User: A tryptophan in a loop stands out at this site on a DUF2188 domain-containing protein from Halomonas. How does my antibody Fv meet it?

Target: MSKLPTEIRIRRANGDSYAASGGGQRATCSWSPMEAARRCADKLAGENKHRLERLEAQPGDSEAGVLYRFQVVPLGGEA

Starting Fv: VH: QVQLQESGPGLVKPSETLSLTCTVSGFSGGSYALHWVRQAPGKGLEWLGVIDTQGITHYNTPFTSRLTISVDTSKNQFSLKLSSVTAADTAVYYCARGGLSGNWHWGQGTLVTVSS VL: EIVLTQSPDFQSVTPKEKVTITCRASQSVLDALHWYQQKPDQSPKLLIKHATTLISGIPSRFSGSGSGTDFTLTINSLEAEDAATYYCQQTWEGPLTFGQGTKLEIK

Structure prediction before any mutation:
């Protein structure tokens, strides 16, 4: 599966929260996976300069602890 | 064991500010969030907003102009202020501590009545 | 905002029967859907987290199923103590929302 532009993956973090990572950025949120992804994407593409598209699970995600996947789609900026 | 206790005035006059405190005690290692939820008499649960231990907040849309949630991490105390109240704000107010892998821990709730 | 719609609003049930309560989300919440029980004058009590995971200490007669937009709470062989109002809640994205509730009474 192609992941252009940057992909964000969500895992459980120590301390009972969602941890989002992708494109060299990380963020956490203790109450919503979508919020964790948004915070990470804000670091990657700027607040209000992106949208997130949910991606299907990939083979091996369960074993790797990946709960959810998103693609960051820049708005009005470079991909 | 984590315990939460809401406190504040049980009666508030219309147009004034409803002010509540939630004190969290017991072990609460790791990252968590403190939610405020209310329930009008005979009605369902309504999420008001959340604050995490870093002070980052998110409010339910109808309350963005009236609601302030804050934290004093040195005392494990969280506050809710709801301005310009009306009778529609009469409810039991709950604070709840929640995280991904654990149960949400709810306070006992406190009834706030808005009446002249 | 993600709206959660429960069905039925109310059900009167004979003990020992199987009870099914559904929750439909207006858009996908994947598995970030949770079930609560609330008895009169009590705080909500979590039964099922992430659609299917039974909380420690909750009787095995409770189970949850579904993902995406359609979720079900099932009580196999209802007990008298299960008379309560049941809520679904999503934590996929803010604002967090609850279903309108399903009240169960015992005949």
């Amino acid at each position: 599966m192609s992941k252009l532009p940057t992909e964000i993956r969500i895992r459980r973090a120590n301390g009972d929260s969602y941890a989002a990572s992708g494109g060299g950025q990380r963020a956490t949120c203790s109450w919503s996976p979508m919020e964790a992804a948004r915070r990470c994407a804000d670091k990657l593409a700027g607040e209000n300069k992106h949208r997130l598209e949910r991606l299907e699970a990939q083979p091996g995600d369960s074993e790797a602890g990946v709960l959810y996947r998103f693609q960051v789609v820049p708005l009005g900026g470079e991909a | 064991q984590v315990q939460l206790q809401e406190s504040g005035p049980g009666l508030v006059k219309p147009s004034e500010t409803l002010s509540l405190t939630c004190t969290v005690s017991g072990f609460s290692g790791g990252s968590y969030a403190l939610h405020w939820v209310r329930q009008a008499p005979g009605k369902g649960l309504e999420w008001l907003g959340v604050i995490d231990t870093q002070g980052i907040t998110h409010y339910n849309t109808p309350f963005t102009s009236r609601l302030t949630i804050s934290v004093d991490t040195s005392k494990n105390q969280f506050s809710l202020k709801l301005s310009s109240v009306t009778a529609a704000d009469t409810a039991v107010y709950y604070c709840a501590r929640g995280g991904l892998s654990g149960n949400w821990h709810w306070g006992q709730g406190t009834l706030v009545t808005v009446s002249s | 905002e993600i709206v959660l719609t429960q069905s039925p609003d109310f059900q009167s049930v004979t003990p020992k029967e199987k009870v099914t309560i559904t929750c439909r989300a207006s858009q996908s919440v994947l598995d970030a859907l949770h079930w609560y029980q609330q008895k009169p004058d009590q705080s909500p009590k979590l039964l099922i987290k992430h659609a299917t995971t039974l909380i420690s200490g909750i009787p095995s007669r409770f189970s949850g199923s579904g993902s995406g937009t359609d979720f079900t709470l099932t009580i196999n062989s209802l007990e008298a103590e299960d008379a309560a109002t049941y809520y679904c809640q999503q934590t996929w994205e803010g604002p967090l929302t609850f279903g309108q509730g399903t009240k169960l009474e015992i005949k």

Expert: That tryptophan, W31, lies against H:A33, H:H35, H:V50, H:H58 and L:L96. H: and L: mark the binder's heavy and light chains, each numbered sequentially, and unprefixed residues belong to the target. CDR-H3 hydrogen-bonds to D16, while L:W92 rests on P33, M34, Y68 and F70. All structures and binding effects here are computed predictions, not measurements.

User: The first trial is H:S31G/H:G98R. The CDR-H1 serine grazes G15 and D16, and the CDR-H3 glycine grazes S30. Does the variant gain or lose affinity?

Expert: It loses predicted affinity, so the start remains the baseline. H:R98 hydrogen-bonds to the D16 backbone, but H:L100 loses its backbone bonds to D16 and H:A33 leaves W31. The arginine may displace its own loop, though either mutation could contribute.

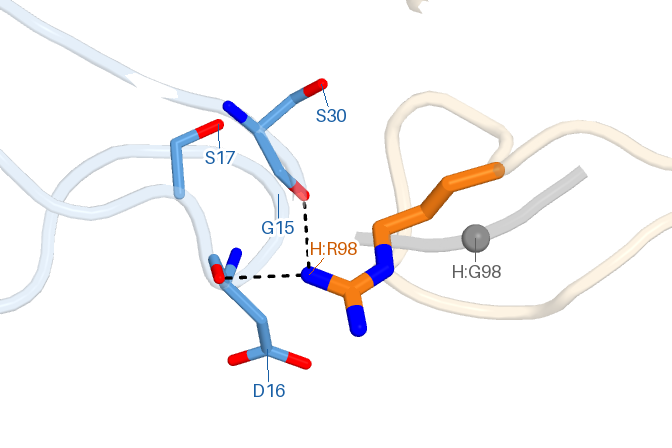
H:G98R near D16 and S30, with the old side chain gray, the new one orange and target residues blue. Each close-up shows one of several predicted models, with close polar atoms joined by dashes; some don't hold up in repeat predictions, and the text doesn't count them.

User: Rate H:G102D/L:G94L. The CDR-H3 glycine has no lasting target contact, and the CDR-L3 glycine brushes W31 and S32.

Expert: Very harmful, by prediction. The variant cannot be placed reliably on the target, so no contacts explain the drop. Either loop might need glycine's compactness or flexibility.

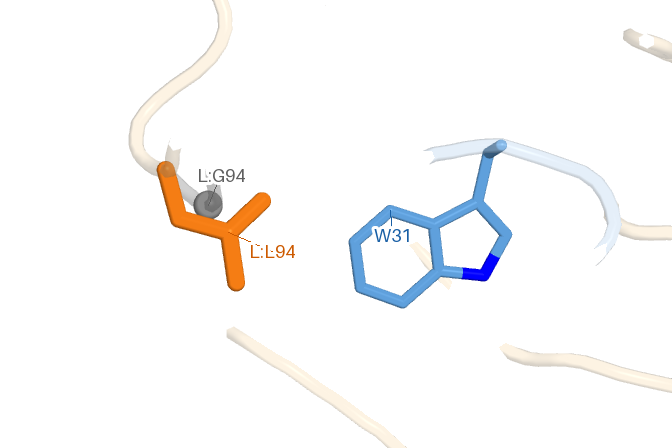
L:G94L beside W31.

User: H:S101 in CDR-H3 hydrogen-bonds to D16 through backbone and side chain. Would H:S101R tighten or loosen the grip?

Expert: Neither, in the prediction, and the baseline stays. The arginine gives up those bonds and sits near the similarly positive R12. The contacts don't explain why this costs so little.

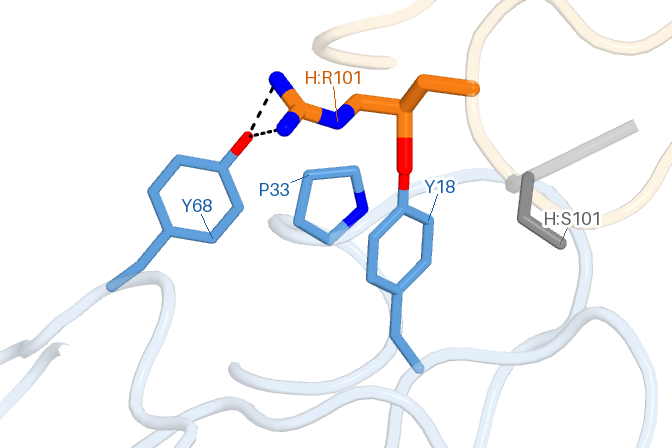
H:S101R with Y18, P33 and Y68, the old binder overlaid on the new pose.

User: H:G55 in CDR-H2 has no stable contact, while H:L100 in CDR-H3 lies against R12, D16, S17 and Y18, its backbone bonded to D16. True or false: H:G55R/H:L100A binds less well than the baseline.

Expert: False; it is predicted to bind far better and becomes the baseline. H:A100 keeps the D16 bonds and the contact with S17 and Y18, adding a backbone bond to R12. H:Y32 now meets D16, and H:Q54 hydrogen-bonds to T28. A smaller side chain plausibly lets the loop settle. H:R55 finds no steady partner, but an indirect contribution remains possible.

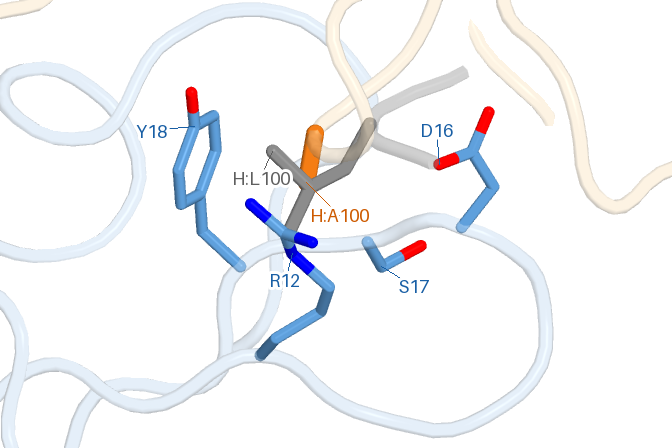
H:L100A among R12, D16, S17 and Y18.

User: Would H:A100H/L:E93I strengthen the grip? It replaces that alanine and a CDR-L3 glutamate resting on M34.

Expert: No, it greatly weakens the modelled grip. H:H100 still bonds to D16 but lacks the backbone bond to R12, and H:Y32 leaves D16. L:I93 keeps the M34 contact. Renewed bulk in CDR-H3, the lost negative charge, or both may be responsible.

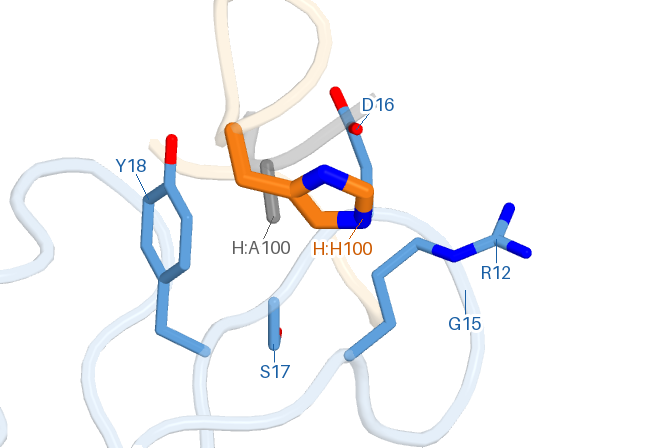
H:A100H with R12, D16, S17 and Y18.

User: H:T53 in CDR-H2 skims S30, and H:S101 bonds to D16. True or false: H:T53Y/H:S101N strengthens binding.

Expert: False; predicted binding is essentially unchanged, and neither mutation is kept. H:Y53 lies against S30 and hydrogen-bonds to T28, while H:N101 preserves the D16 bonds. Backbone bonds to S30 and Y18 appear elsewhere, but H:Y32 no longer rests on D16. New hydrogen bonds may only repay the cost of displacing water.

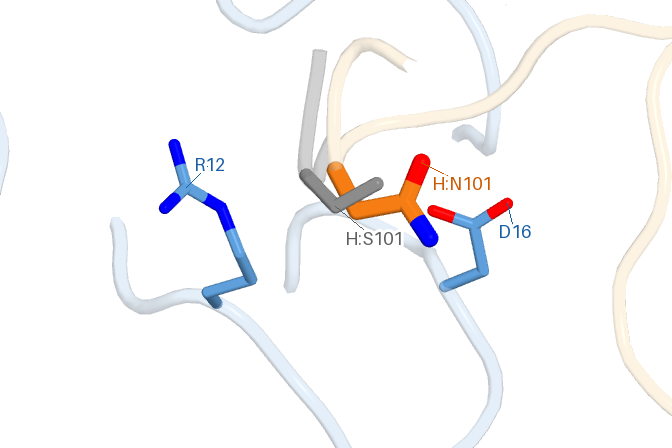
H:S101N near R12 and D16.

User: On the CDR-H2 side, H:V50 touches W31 and H:D52 forms a salt bridge with R39. Does H:V50A/H:D52S gain or lose affinity?

Expert: It loses computed affinity. H:A50 scarcely reaches W31, and H:S52 only brushes S30 and W31. The salt bridge goes, as do the H:Q54 bond to T28 and the H:I56 contact with R39. Shrinking both residues probably leaves this face less supported.

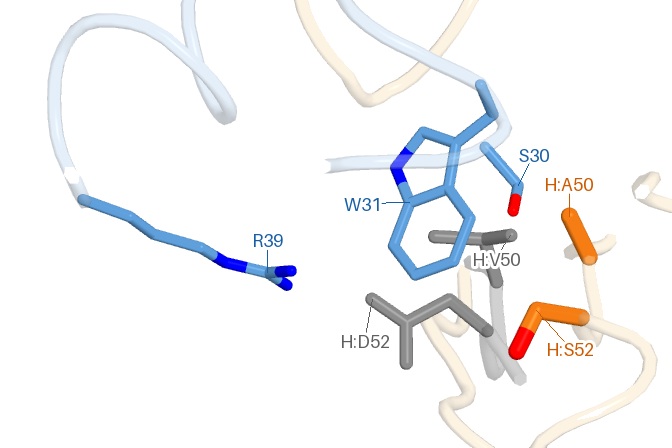
H:V50A/H:D52S around S30, W31 and R39.

User: Rate H:D52N/H:I56V. Both CDR-H2 residues meet R39, the aspartate by charge and the isoleucine by packing.

Expert: Neutral, by prediction, so the baseline holds. H:N52 hydrogen-bonds to S30, and both new residues touch W31, while H:H35 loses W31, H:Y32 loses D16 and H:Q54 loses T28. The salt bridge seems replaceable when other contacts compensate.

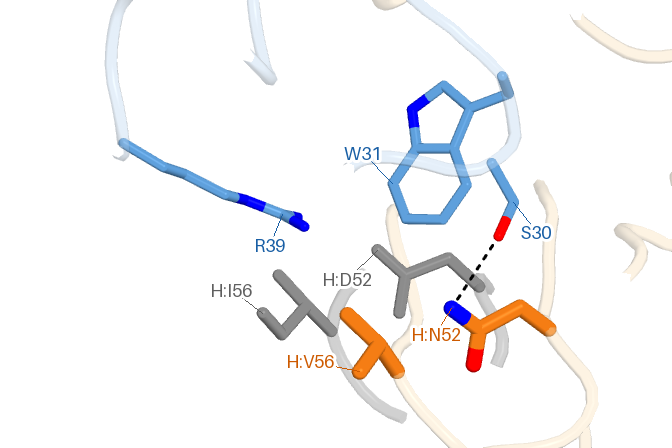
H:D52N/H:I56V around S30, W31 and R39.

User: H:G99 in CDR-H3 lightly touches D16 and S30, and the H:A100 backbone bonds to R12 and D16. Would H:G99R/H:A100H tighten or loosen the grip?

Expert: Loosen it, as modelled. H:R99 forms a salt bridge with D16 and L:H50 bonds to Y18, but H:H100 merely leans on D16, and the backbone bonds from H:100 and H:101 disappear. The charge pair apparently cannot replace a closely fitted backbone.

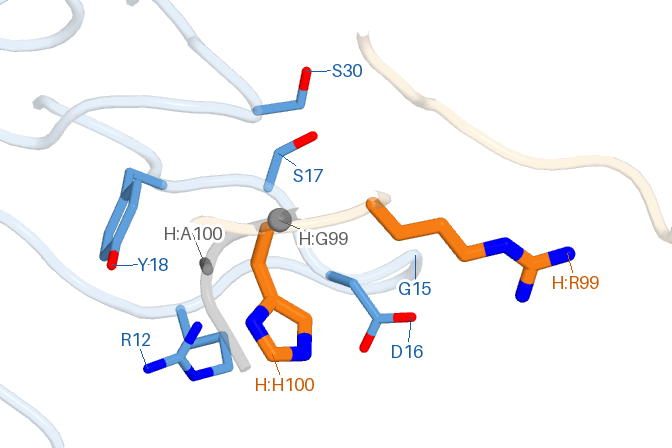
H:G99R/H:A100H near R12, D16, Y18 and S30.

User: H:D52 pairs with R39, and H:G98 grazes D16 and S30. True or false: with H:D52W/H:G98Y, the binder no longer binds as well as the baseline.

Expert: True, it is expected to bind far less well. No dependable arrangement of the complex emerges, so crowding by the two large rings is only a guess.

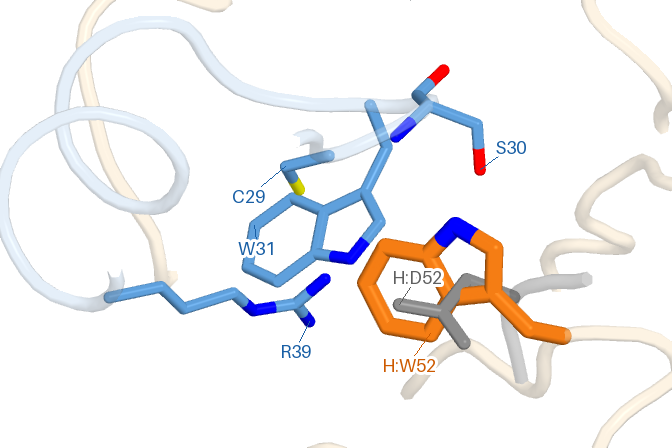
H:D52W with S30, W31 and R39, the variant overlaid on the earlier design's pose.

User: Would H:V50A alone, trimming the valine against W31, strengthen the grip?

Expert: No, it weakens the predicted grip. The alanine still touches W31, but H:D52 loses R39, H:Q54 loses T28 and H:Y32 loses D16. Valine's branched side chain may seat W31 so that the surrounding contacts line up. This mutation could also account for the loss with H:V50A/H:D52S.

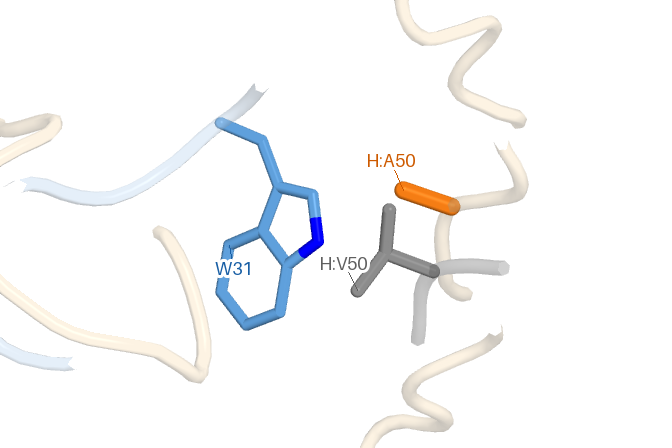
H:V50A beside W31.

User: L:E93 rests on M34 in the target's helix. True or false: L:E93D strengthens binding.

Expert: True, predicted binding improves, and this becomes the baseline. L:D93 keeps M34 and gains a salt bridge with R38. The shorter side chain seems to position its charge well enough to outweigh repulsion from nearby E35.

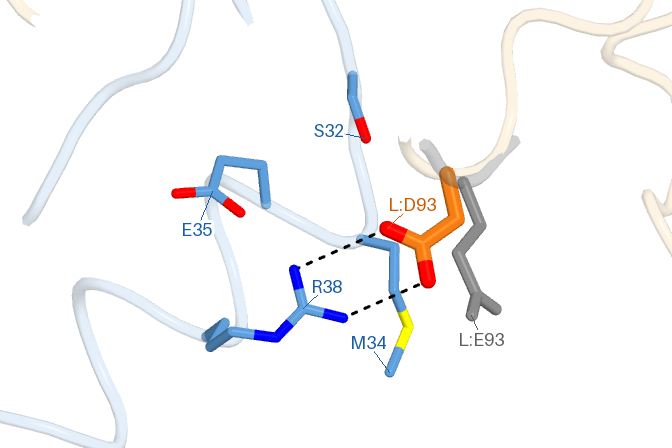
L:E93D with M34, E35 and R38.

User: H:A33 in CDR-H1 sits against S30 and W31, and L:G94 brushes W31 and S32. Does H:A33V/L:G94P gain or lose affinity?

Expert: It loses affinity in the prediction. H:V33 keeps both partners and L:P94 presses on W31, while H:Y32 leaves D16. Space around the tryptophan may be too tight for the additions, though their effects cannot be separated.

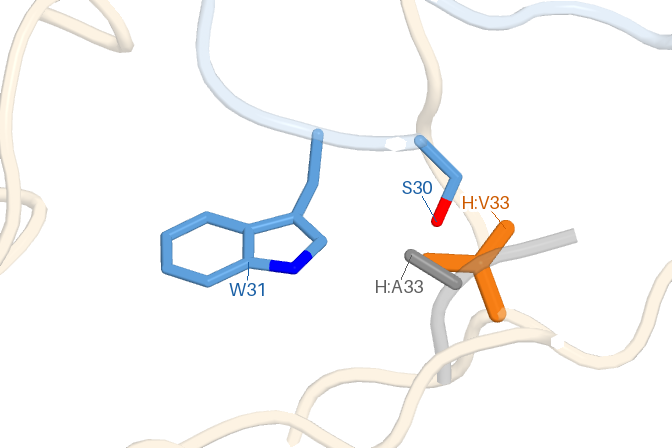
H:A33V beside S30 and W31.

User: Rate L:S28K, at a CDR-L1 serine that just reaches R54.

Expert: Most likely neutral, as computed, and it is not kept. The lysine puts positive charge near R54, and H:I56 loses its R39 contact. A flexible side chain at the rim can probably tolerate the repulsion.

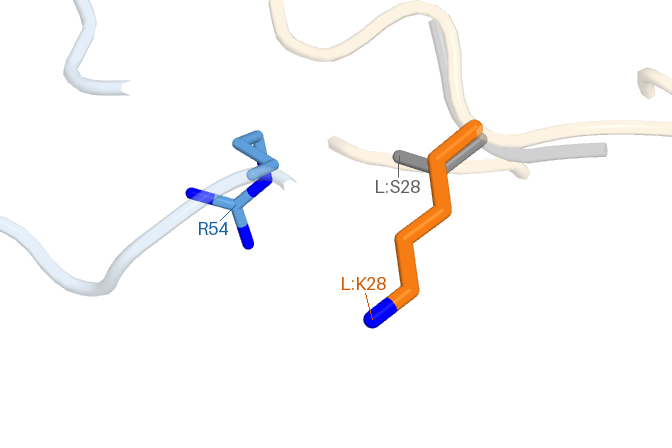
L:S28K near R54.

User: H:Y32 in CDR-H1 covers G15 and D16, while H:A100 bonds to D16 and touches S17 and Y18. Would H:Y32A/H:A100F tighten or loosen the grip?

Expert: Loosen it, by prediction. H:A32 only skims S30, and H:F100 lies against Y18, P33 and Y68 without the D16 bonds. L:D31 loses its bond to Y68, and L:W92 loses P33 and its backbone bond to M34. The phenyl ring may intrude on the light chain's patch.

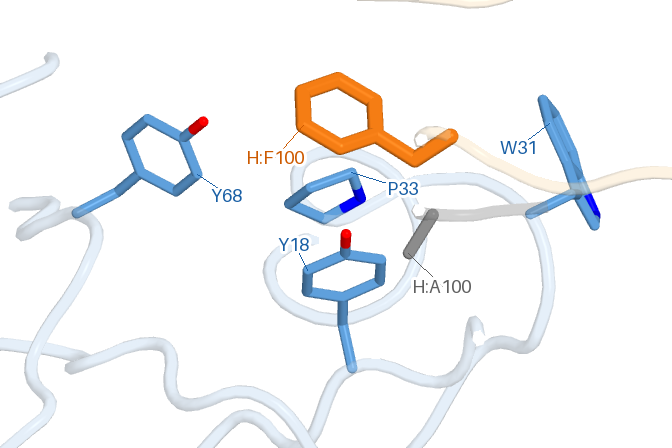
H:A100F with Y18, W31, P33 and Y68, the old binder overlaid on the new pose.

User: H:H35 in CDR-H1 touches W31, and H:A100 holds D16. True or false: H:H35A/H:A100H binds less well than the baseline.

Expert: True, modelled binding is far weaker. H:A35 has no lasting contact, H:A33 loses S30 and H:Y32 loses D16, although H:H100 hydrogen-bonds to R12, D16, Y18 and S30. A gap beside W31, extra bulk in CDR-H3, or both may outweigh those bonds.

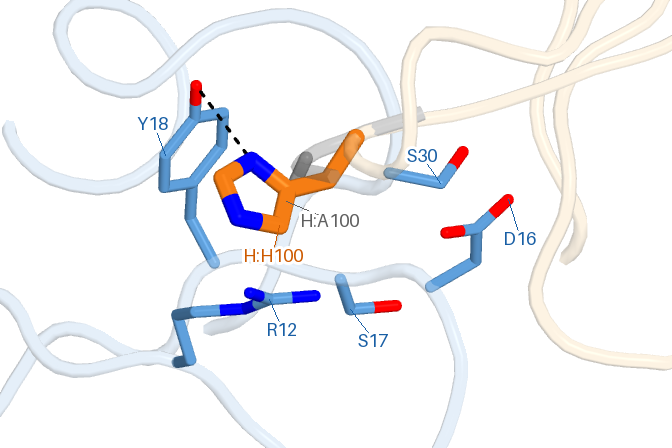
H:A100H among R12, D16, Y18 and S30.

User: H:V50 supports W31, and H:Q54 in CDR-H2 bonds to the backbone and side chain of T28. Would H:V50W/H:Q54Y strengthen the grip?

Expert: No, it sharply weakens the predicted grip. H:W50 still meets W31, but H:A33 loses S30 and W31, and H:Y54 has no steady partner. The larger ring may push W31 out of place while the T28 anchor is lost.

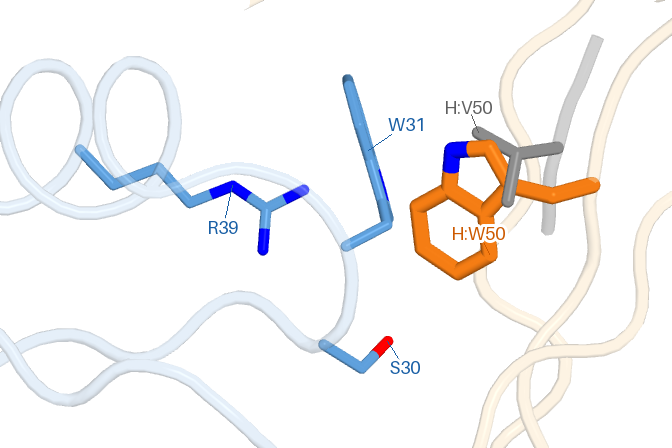
H:V50W near S30, W31 and R39.

User: H:G29 in CDR-H1 makes no stable contact, and L:L30 in CDR-L1 lies against R54 and Y68. True or false: H:G29V/L:L30V strengthens binding.

Expert: True, computed binding improves, and both mutations join the baseline. L:V30 keeps both partners, and L:D31 now packs against Y68 as well as bonding to it. The shorter side chain may let CDR-L1 sit closer. H:V29 stays off the target but could help by shaping its loop.

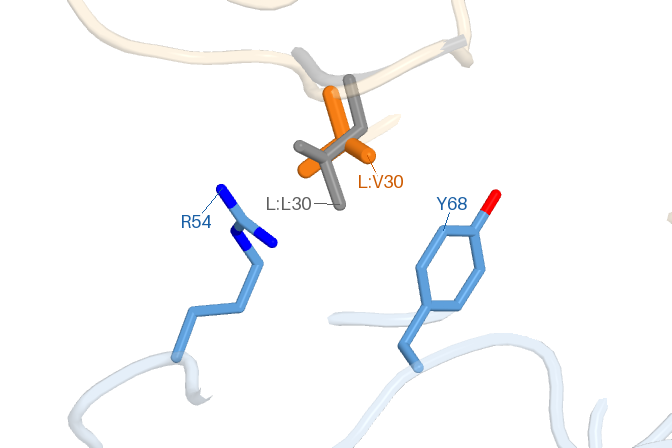
L:L30V beside R54 and Y68.

User: Which design is best overall?

Expert: The one carrying H:G29V/H:G55R/H:L100A/L:L30V/L:E93D. It is predicted to bind far better than the start, with a confidently modelled interface.

Its sequence: VH: QVQLQESGPGLVKPSETLSLTCTVSGFSVGSYALHWVRQAPGKGLEWLGVIDTQRITHYNTPFTSRLTISVDTSKNQFSLKLSSVTAADTAVYYCARGGASGNWHWGQGTLVTVSS VL: EIVLTQSPDFQSVTPKEKVTITCRASQSVVDALHWYQQKPDQSPKLLIKHATTLISGIPSRFSGSGSGTDFTLTINSLEAEDAATYYCQQTWDGPLTFGQGTKLEIK

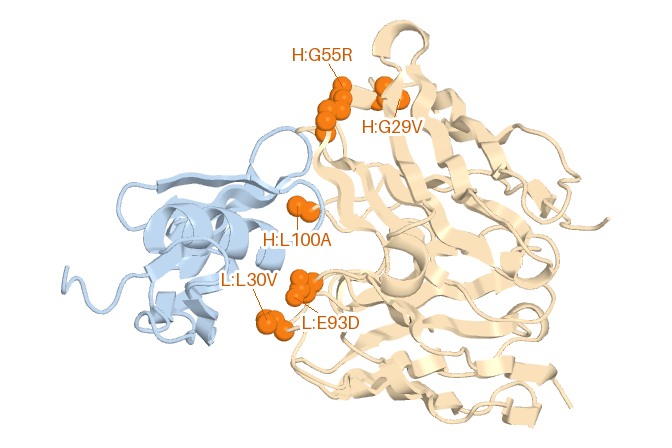
The whole final complex, with the target pale blue, the binder pale orange and side chains that differ from the start as orange spheres.

User: What does this target want from a binder?

Expert: The predictions favor a snug pocket for W31, lined by H:A33, H:V50, H:H58 and L:L96. Valine suits H:50, where alanine does worse alone and tryptophan does much worse in a pair.

At D16, they favor a compact CDR-H3 that bonds through its backbone, with glycines at H:98 and H:99 and alanine at H:100, though this evidence all comes from paired mutations. In CDR-H2, polar H:Q54 holds T28 and H:D52 meets R39, with asparagine apparently tolerated at H:52.

On the light chain, they favor aromatic L:W92 across P33, M34, Y68 and F70, a short acid at L:93 for R38, and probably valine at L:30 beside Y68. H:53, H:101 and L:28 accept the changes tried without benefit.

They argue against crowding or hollowing the W31 pocket, replacing L:G94, and trading backbone fit for bulky side chains, even when those add contacts.